Fitting a minibinder to a bacterial zinc-dependent protease

How does a small protein grip a surface where acidic side chains lie among hydrophobic ones? Covering a leucine or valine is usually favorable, but covering the carboxylate beside it strips away water, a cost that a hydrogen bond or an opposite charge has to repay. The largely helical site on our target, a bacterial Zn-dependent protease, poses this problem.

The target sequence is: MADNWSHILALAQEEVRATLDELPSELRERALPLPVVYERVPNEALVADAIEPDTLGLFVGEAFPDGEGGPSPLPPQIILFLENLWDFAEGDEEVYLDEVHVTYIHELGHYLGLNEEELDARGLL

The minibinder starts as: SLTPEEREGREEARKHLEEIMEKAKGLSIQEQAEIYIIHSMIQNAFGVDAKKAQEMLDRSMEAKTGEEALEKLREIFEENREFFEELFGNR

The predicted pose of the binder on its target:
């Protein structure tokens, strides 16, 4: 199943870096300090908290601007679940990279607060 | 994998996004992100329904300013909400 971890991790890290480089400058400035954590799948604590086991990504913490910097109970971060992303892509590296990109941008949107009130965020969650 | 036509449409969308984001620099961070994310969804839609993606892109290209782009992208999103929810929702 996944002694592929080093490979898919390296691909995801490079794709996130490339995505950051492509962002317009003001968005990139806000995204750069936001940590990205790479996990295989959601852990049992997350699943017990109603996160779907096949979830592709997650934003945790307070949204911008309240989550920017400083100590808090939940520092903001994006988590990408790479084995779920790889399973979604069914072993196709191009699809995997596209899905890493899409999922990262989706979770960044949560940090930026886009879909909560103005666009009926239910459609993007 | 994408067909050559799908890749061409995604590249056209990417180039338009660069142009629009320059015009959007006077908008708030949230507004700029909104443009970027909706437009990125259109770009990725070329791998799912290229005809629909092209229609959405063509409509967004009618915008002359960043404010017009935001308005059009909001309209496009609302009109195609179910399509986008099926593709990009529930992450």
């Amino acid at each position: 199943m996944a002694d592929n971890w080093s490979h898919i991790l390296a691909l995801a890290q490079e794709e996130v870096r490339a995505t950051l480089d492509e962002l317009p400058s003001e968005l990139r400035e806000r995204a750069l300090p936001l940590p990205v954590v790479y996990e295989r799948v959601p852990n049992e604590a997350l699943v017990a908290d109603a996160i779907e086991p096949d979830t592709l990504g997650l934003f945790v913490g307070e949204a911008f601007p309240d989550g920017e910097g400083g100590p808090s109970p939940l520092p903001p971060q994006i988590i990408l679940f790479l084995e779920n992303l790889w399973d979604f892509a069914e072993g196709d590296e191009e699809v995997y990279l596209d899905e890493v990109h899409v999922t990262y941008i989706h979770e960044l949107g949560h940090y930026l607060g886009l879909n909560e009130e103005e666009l009926d965020a239910r459609g993007l969650l | 994998s994408l067909t050559p036509e799908e890749r061409e449409g995604r590249e056209e969308a990417r180039k338009h996004l660069e142009e629009i984001m320059e015009k959007a620099k006077g908008l708030s961070i949230q507004e700029q992100a909104e443009i970027y994310i909706i437009h990125s969804m259109i770009q990725n839609a070329f791998g799912v329904d290229a005809k629909k993606a092209q229609e959405m892109l063509d409509r967004s290209m009618e915008a002359k300013t960043g404010e017009e782009a935001l308005e059009k992208l909001r309209e496009i999103f609302e009109e195609n909400r179910e399509f986008f929810e099926e593709l990009f929702g529930n992450r």

Every structure and every change in binding described here is computed, and none is measured. Mutations are always in the binder, and each mutant is compared with the parent sequence, meaning the best design up to that point.

Gain, loss or no change from L27K/R91Q? A large predicted loss. In the parent sequence, loop residue L27 has no lasting contact with the target, while the C-terminal R91 lies against target L56 and H106 and forms a salt bridge with E99. The mutant cannot be placed on the target with confidence. Removing the arginine's charge is a plausible cause, but this pair alone cannot separate the two mutations.

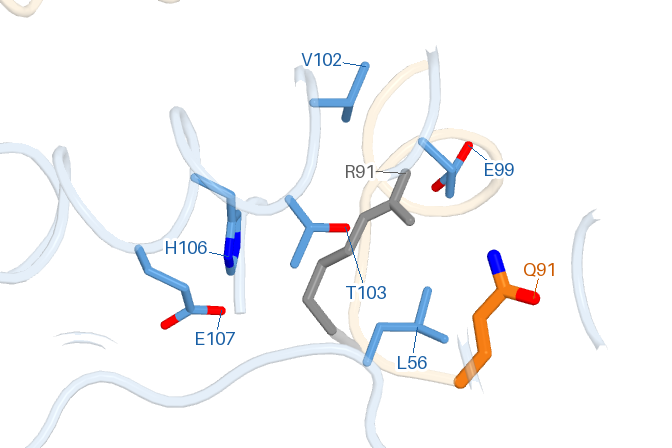
R91Q, laid onto the parent's pose near target L56, E99 and H106, with the old side chain gray, the new one orange and target residues blue. Each close-up shows one of several predicted models, with close polar atoms joined by dashes; the text goes by what most predictions agree on, which may be fewer bonds.

How does R7T/N44W alter the way the binder recognises the target? Predicted recognition worsens. In helix 1, R7 pairs with target E94, a salt bridge that the short, neutral threonine cannot make. In helix 2, W44 keeps the asparagine's contact with target V102, spreads onto D98 and H101, and hydrogen bonds to H101. Binder S1 also loses its hydrogen bond to target E94. The lost polar links may outweigh the new packing, or the tryptophan may itself fit poorly.

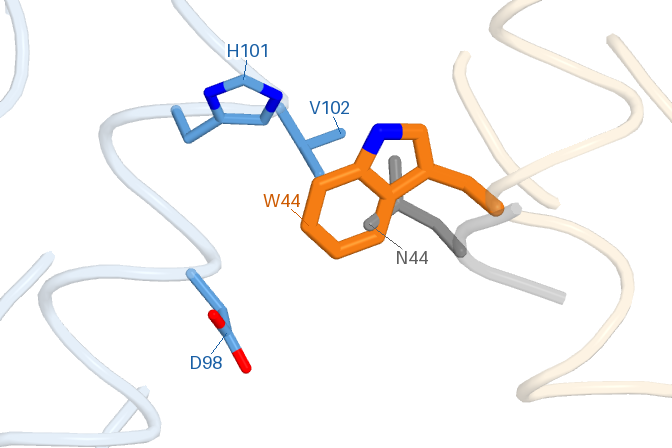
N44W beside target D98, H101 and V102.

Is the mutant with only L27K expected to bind more tightly than the parent sequence? No, predicted binding is essentially unchanged, and the parent is kept. The lysine just grazes target E26, where leucine makes no regular contact, and the bond from binder S1 to target E94 disappears. This points to R91Q, alone or in combination, as the trouble in the first mutant.

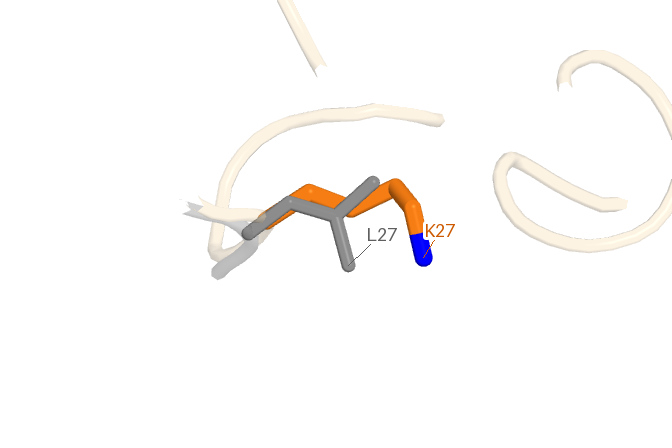
L27K, with no target residue near enough to draw.

Which direction does the predicted affinity move with R91I? Downward. Isoleucine rests against target V102 and H106 but gives up the arginine's contact with L56 and its salt bridge to E99. The binder shifts, bringing its F77 against target L125. Hydrophobic contact alone seems a poor substitute for a side chain that both packs and pairs with an acid.

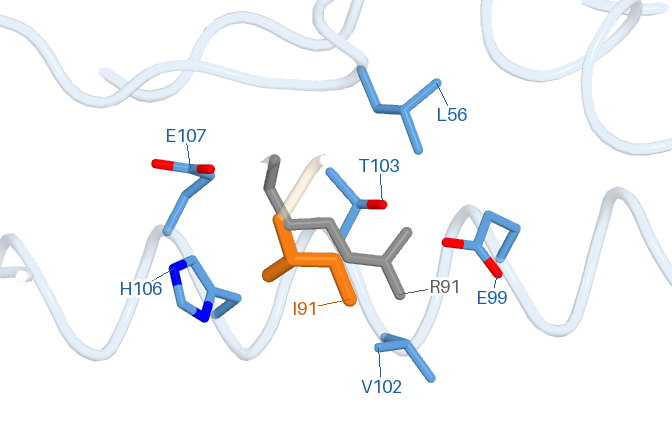
R91I among target L56, E99, V102 and H106.

Does S1H bring a gain, a loss or no change? A computed loss. The binder's N-terminal serine hydrogen bonds to target E94, whereas histidine only brushes D92. A small polar residue may fit better here, although L27K loses the same bond without penalty, so that bond is unlikely to be the whole explanation.

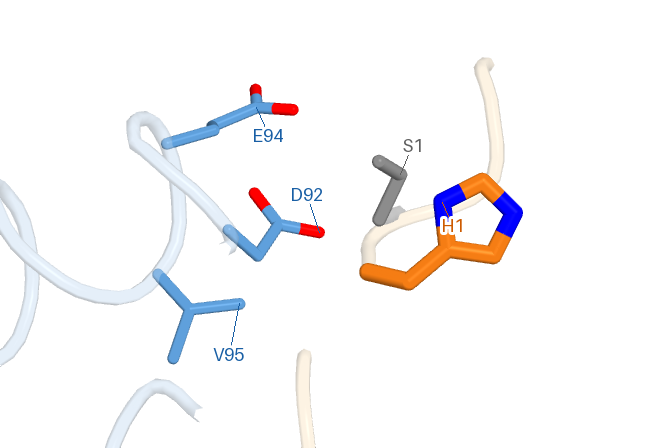
S1H near target D92, E94 and V95.

What does E85Y do to recognition of the target? Modelled recognition worsens. The glutamate in helix 4 has no stable partner on the target, and the tyrosine reaches target G123, while binder S1 again lets go of target E94. These contacts leave the cause unclear, but they show that touching more of the target need not help.

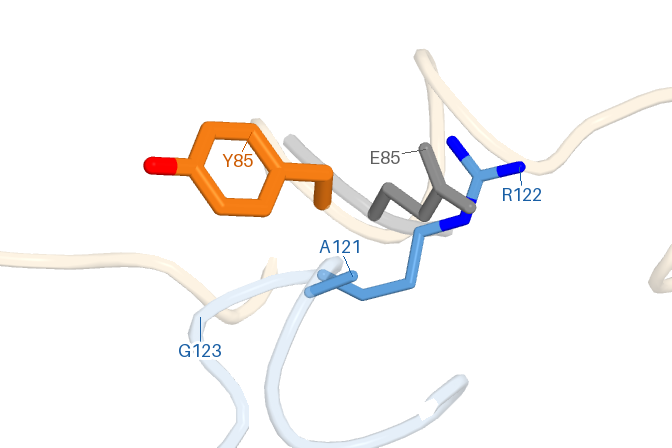
E85Y next to target A121, R122 and G123.

Is M21E/R81Y predicted to bind more tightly than the parent sequence? No; computed binding is far weaker, and no reliable pose emerges. In the parent, M21 of helix 1 packs against target P24, and R81 of helix 4 lightly touches target D120. One mutation puts a charge into a nonpolar contact and the other removes a positive charge near an acid, so either could be responsible.

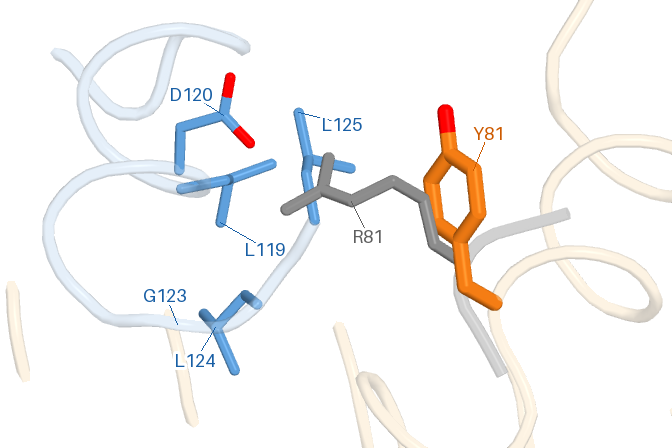
R81Y with target L119, D120, G123, L124 and L125.

Which way does affinity move with I29V/L87R? Upward, by prediction, and this mutant becomes the parent sequence. In helix 2, V29 keeps the isoleucine's contact with target E26 and adds R30. In helix 4, where leucine has no steady partner, R87 lies against target F88 and forms a salt bridge with E99. Elsewhere, new hydrogen bonds join binder S1, Q30 and N44 to target D92, L112 and D98, respectively. Arginine looks well suited to an aromatic ring beside an acid, though the pair does not tell us how to divide the credit.

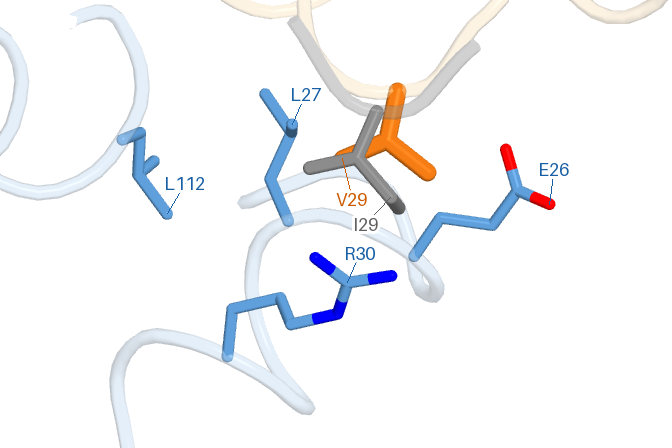
I29V beside target E26, L27, R30 and L112.

Gain, loss or no change from V29W? A predicted loss. Tryptophan retains the contacts with target E26 and R30 and extends to L112, and binder F77 gains target R122 and G123. However, binder Q30 and A33 lose their hold on target L112, and Q32 loses its hydrogen bond to target E26. The bulky ring probably keeps its neighbors in helix 2 from settling against the surface.

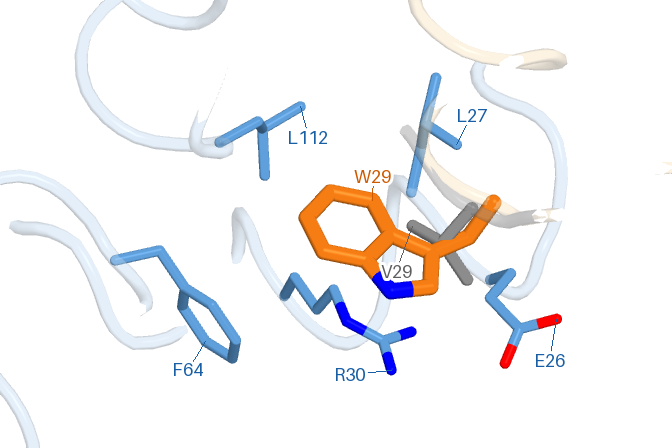
V29W among target E26, R30, F64 and L112.

How does Q30E affect recognition? Predicted recognition is about the same, so the parent stays. The glutamine in helix 2 hydrogen bonds to the backbone of target L112 and touches E116, whereas glutamate merely skims L112, L114 and R122. The glutamine's contacts appear to contribute little.

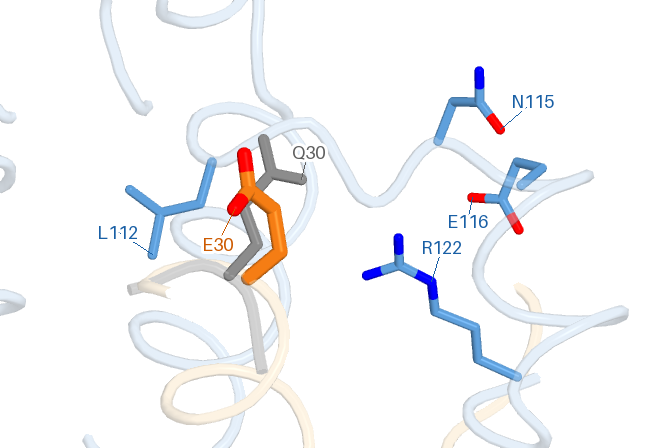
Q30E near target L112, N115, E116 and R122.

Should we expect R91V to bind more tightly than the parent sequence? No; predicted binding is much weaker. In this parent, the backbone of R91 hydrogen bonds to the backbones of target L56 and G57, while valine makes only glancing contact with H106. Binder Q30 also switches its hydrogen bond from target L112 to G113. Valine has the same backbone groups as arginine, so the side chain presumably helps position the tail for those bonds.

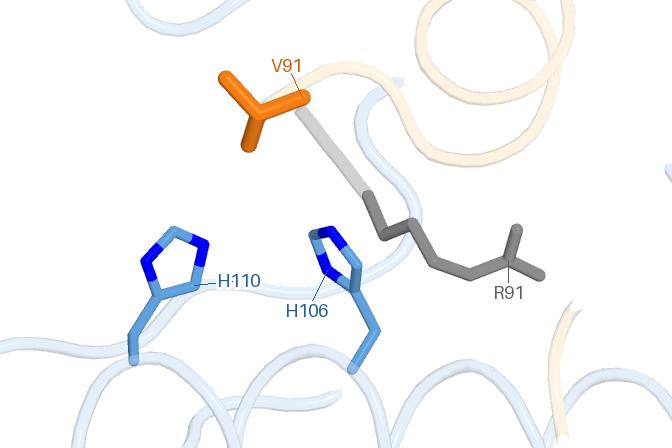
R91V near target H106 and H110, with the parent binder laid onto the mutant's pose.

In which direction does I37V move the affinity? Sharply upward in the prediction, and the mutation joins the parent sequence. In helix 2, I37 presses on target I105 and G109, while valine, one carbon smaller, keeps just I105. The bond from binder Q30 to target L112 is also lost. Contacts alone do not explain the gain; perhaps isoleucine crowds the target helix at G109 and valine relieves the strain.

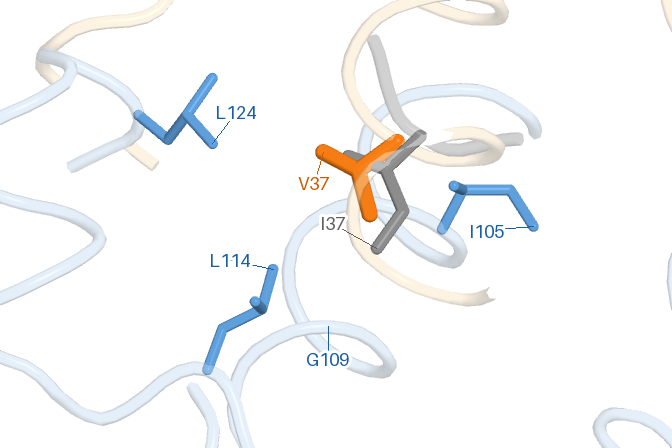
I37V facing target I105, G109, L114 and L124.

Is V29P a gain, a loss or no change? A large computed loss. The parent's valine sits against target R30, but the mutant has no dependable pose to inspect. Proline restricts the backbone and lacks an amide hydrogen, so it may reshape the start of helix 2 where it meets the target.

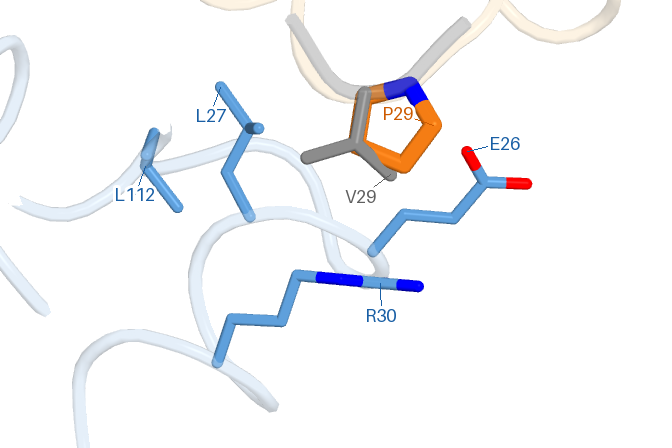
V29P with target E26, L27, R30 and L112.

How does R87L change the binder's recognition of the target? Predicted recognition worsens greatly. Restoring leucine removes both the packing against target F88 and the salt bridge with E99, and binder L2 loses a backbone hydrogen bond to target E94. This reversal isolates position 87 and suggests that the arginine matters to the earlier gain from I29V/L87R.

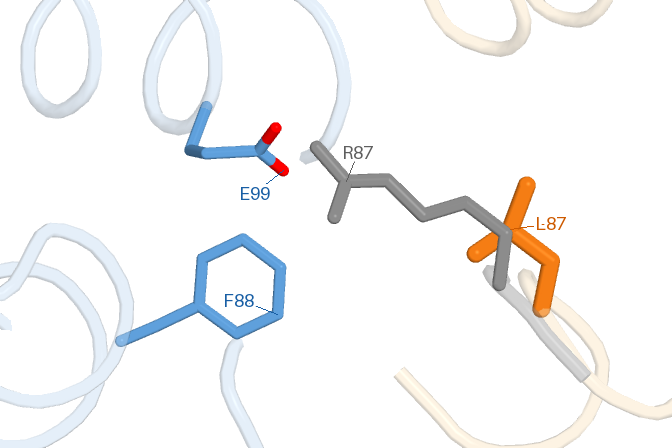
R87L beside target F88 and E99.

Is the binder predicted to hold on more tightly with F88A? No; modelled binding is far weaker. The binder's own F88, in helix 4, covers target V102, whereas alanine scarcely reaches H106. Salt bridges from binder E34 to target R122 and from binder R91 to target E99 vanish too, as does the bond from binder L2 to target E94. The ring seems to seat the binder so that other contacts can form.

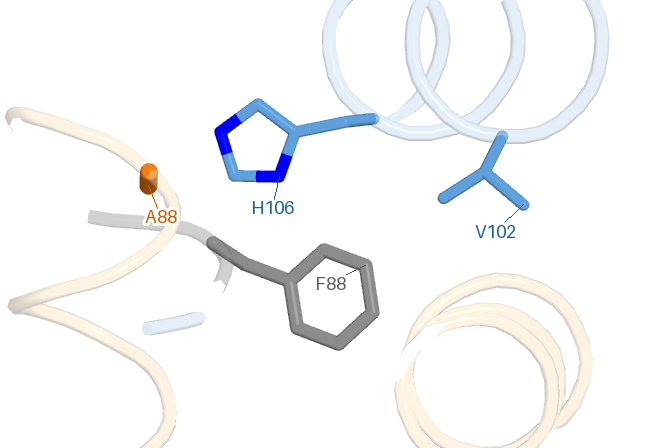
Binder F88A near target V102 and H106.

Where does the predicted affinity go with M41A? Steeply downward. Methionine reaches from helix 2 to target L124, and alanine makes no lasting contact. Binder E34 also stops packing against target R122. Shortening this side chain probably leaves a gap in a hydrophobic part of the interface.

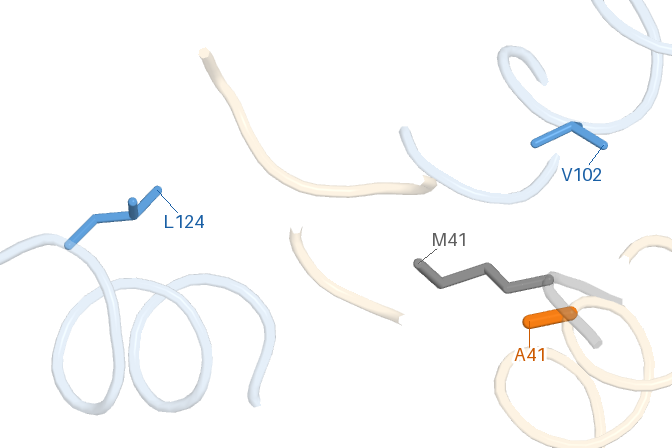
M41A with target V102 and L124.

Gain, loss or no change from A45L? A predicted gain, and it is carried into the parent sequence. Neither alanine nor leucine at this helix 2 position keeps contact with the target, so the interface offers no direct explanation. Leucine might improve packing within the binder itself.

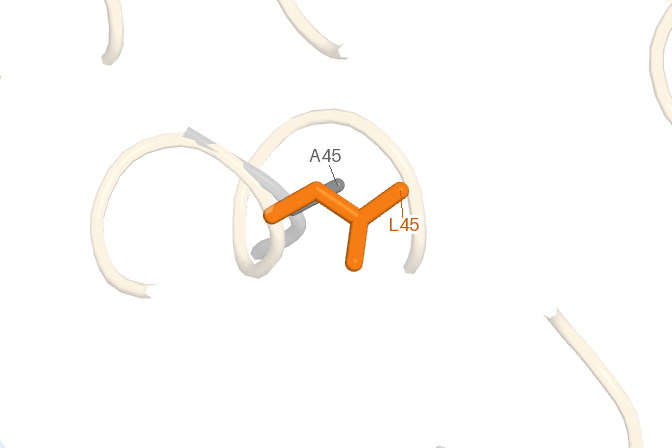
A45L, with no target residue close enough to show.

How does A33R/F77I alter recognition? It becomes far worse in the prediction, with no trustworthy pose. In the parent, A33 of helix 2 fits against target L112, and F77 of helix 4 lies across target R122, G123 and L124. Arginine may be too large and polar for the first spot, and isoleucine may cover the second poorly, but neither is tested alone.

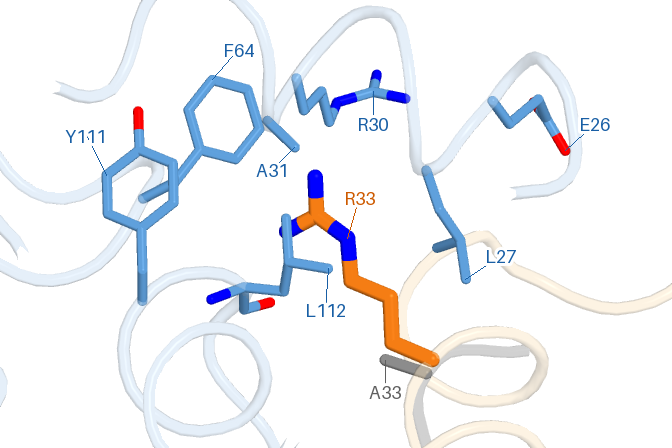
A33R, laid onto the parent's pose, among target L27, R30, F64, Y111 and L112.

The best design overall carries I29V/I37V/A45L/L87R. It has a confidently modelled interface and is predicted to bind far better than the starting design.

Its sequence is: SLTPEEREGREEARKHLEEIMEKAKGLSVQEQAEIYVIHSMIQNLFGVDAKKAQEMLDRSMEAKTGEEALEKLREIFEENREFFEERFGNR

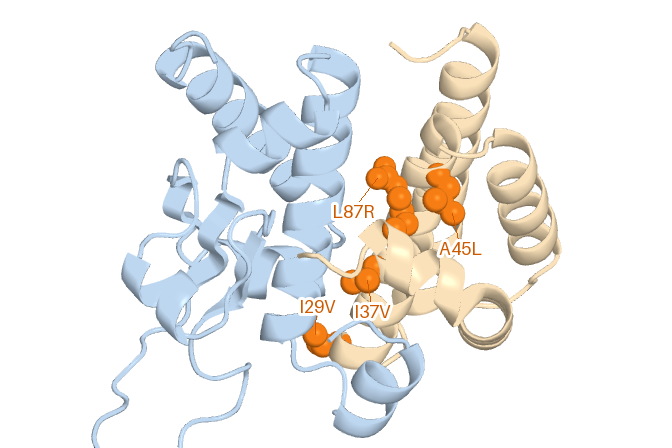
The final complex, with the target pale blue, the binder pale orange and the side chains of I29V/I37V/A45L/L87R as orange spheres.

What, then, does this target want from a binder? Along helix 2, the predictions favor nonpolar side chains of carefully matched size: V29 against target E26 and R30, V37 against I105 and L124, and the longer M41 reaching L124. They also favor the binder's aromatic F88 over target V102, and leucine over alanine at position 45, despite its lack of direct contact. In the final model, binder M21, A33, Y36 and F77 extend the packing, though none is examined by a single mutation.

Around that core, the predictions favor arginines that pair with the target's acids. Binder R87 and R91 have the strongest support, each combining a salt bridge to target E99 with packing against nearby residues. Binder R7 and R10 meet the acidic patch of target E94 and D98, with serine preferred to histidine at the N-terminus. The changes to avoid, by these predictions, are uncharged replacements at binder positions 87 and 91, tryptophan or proline at 29, tyrosine at 85, and cutting 41 or 88 back to alanine.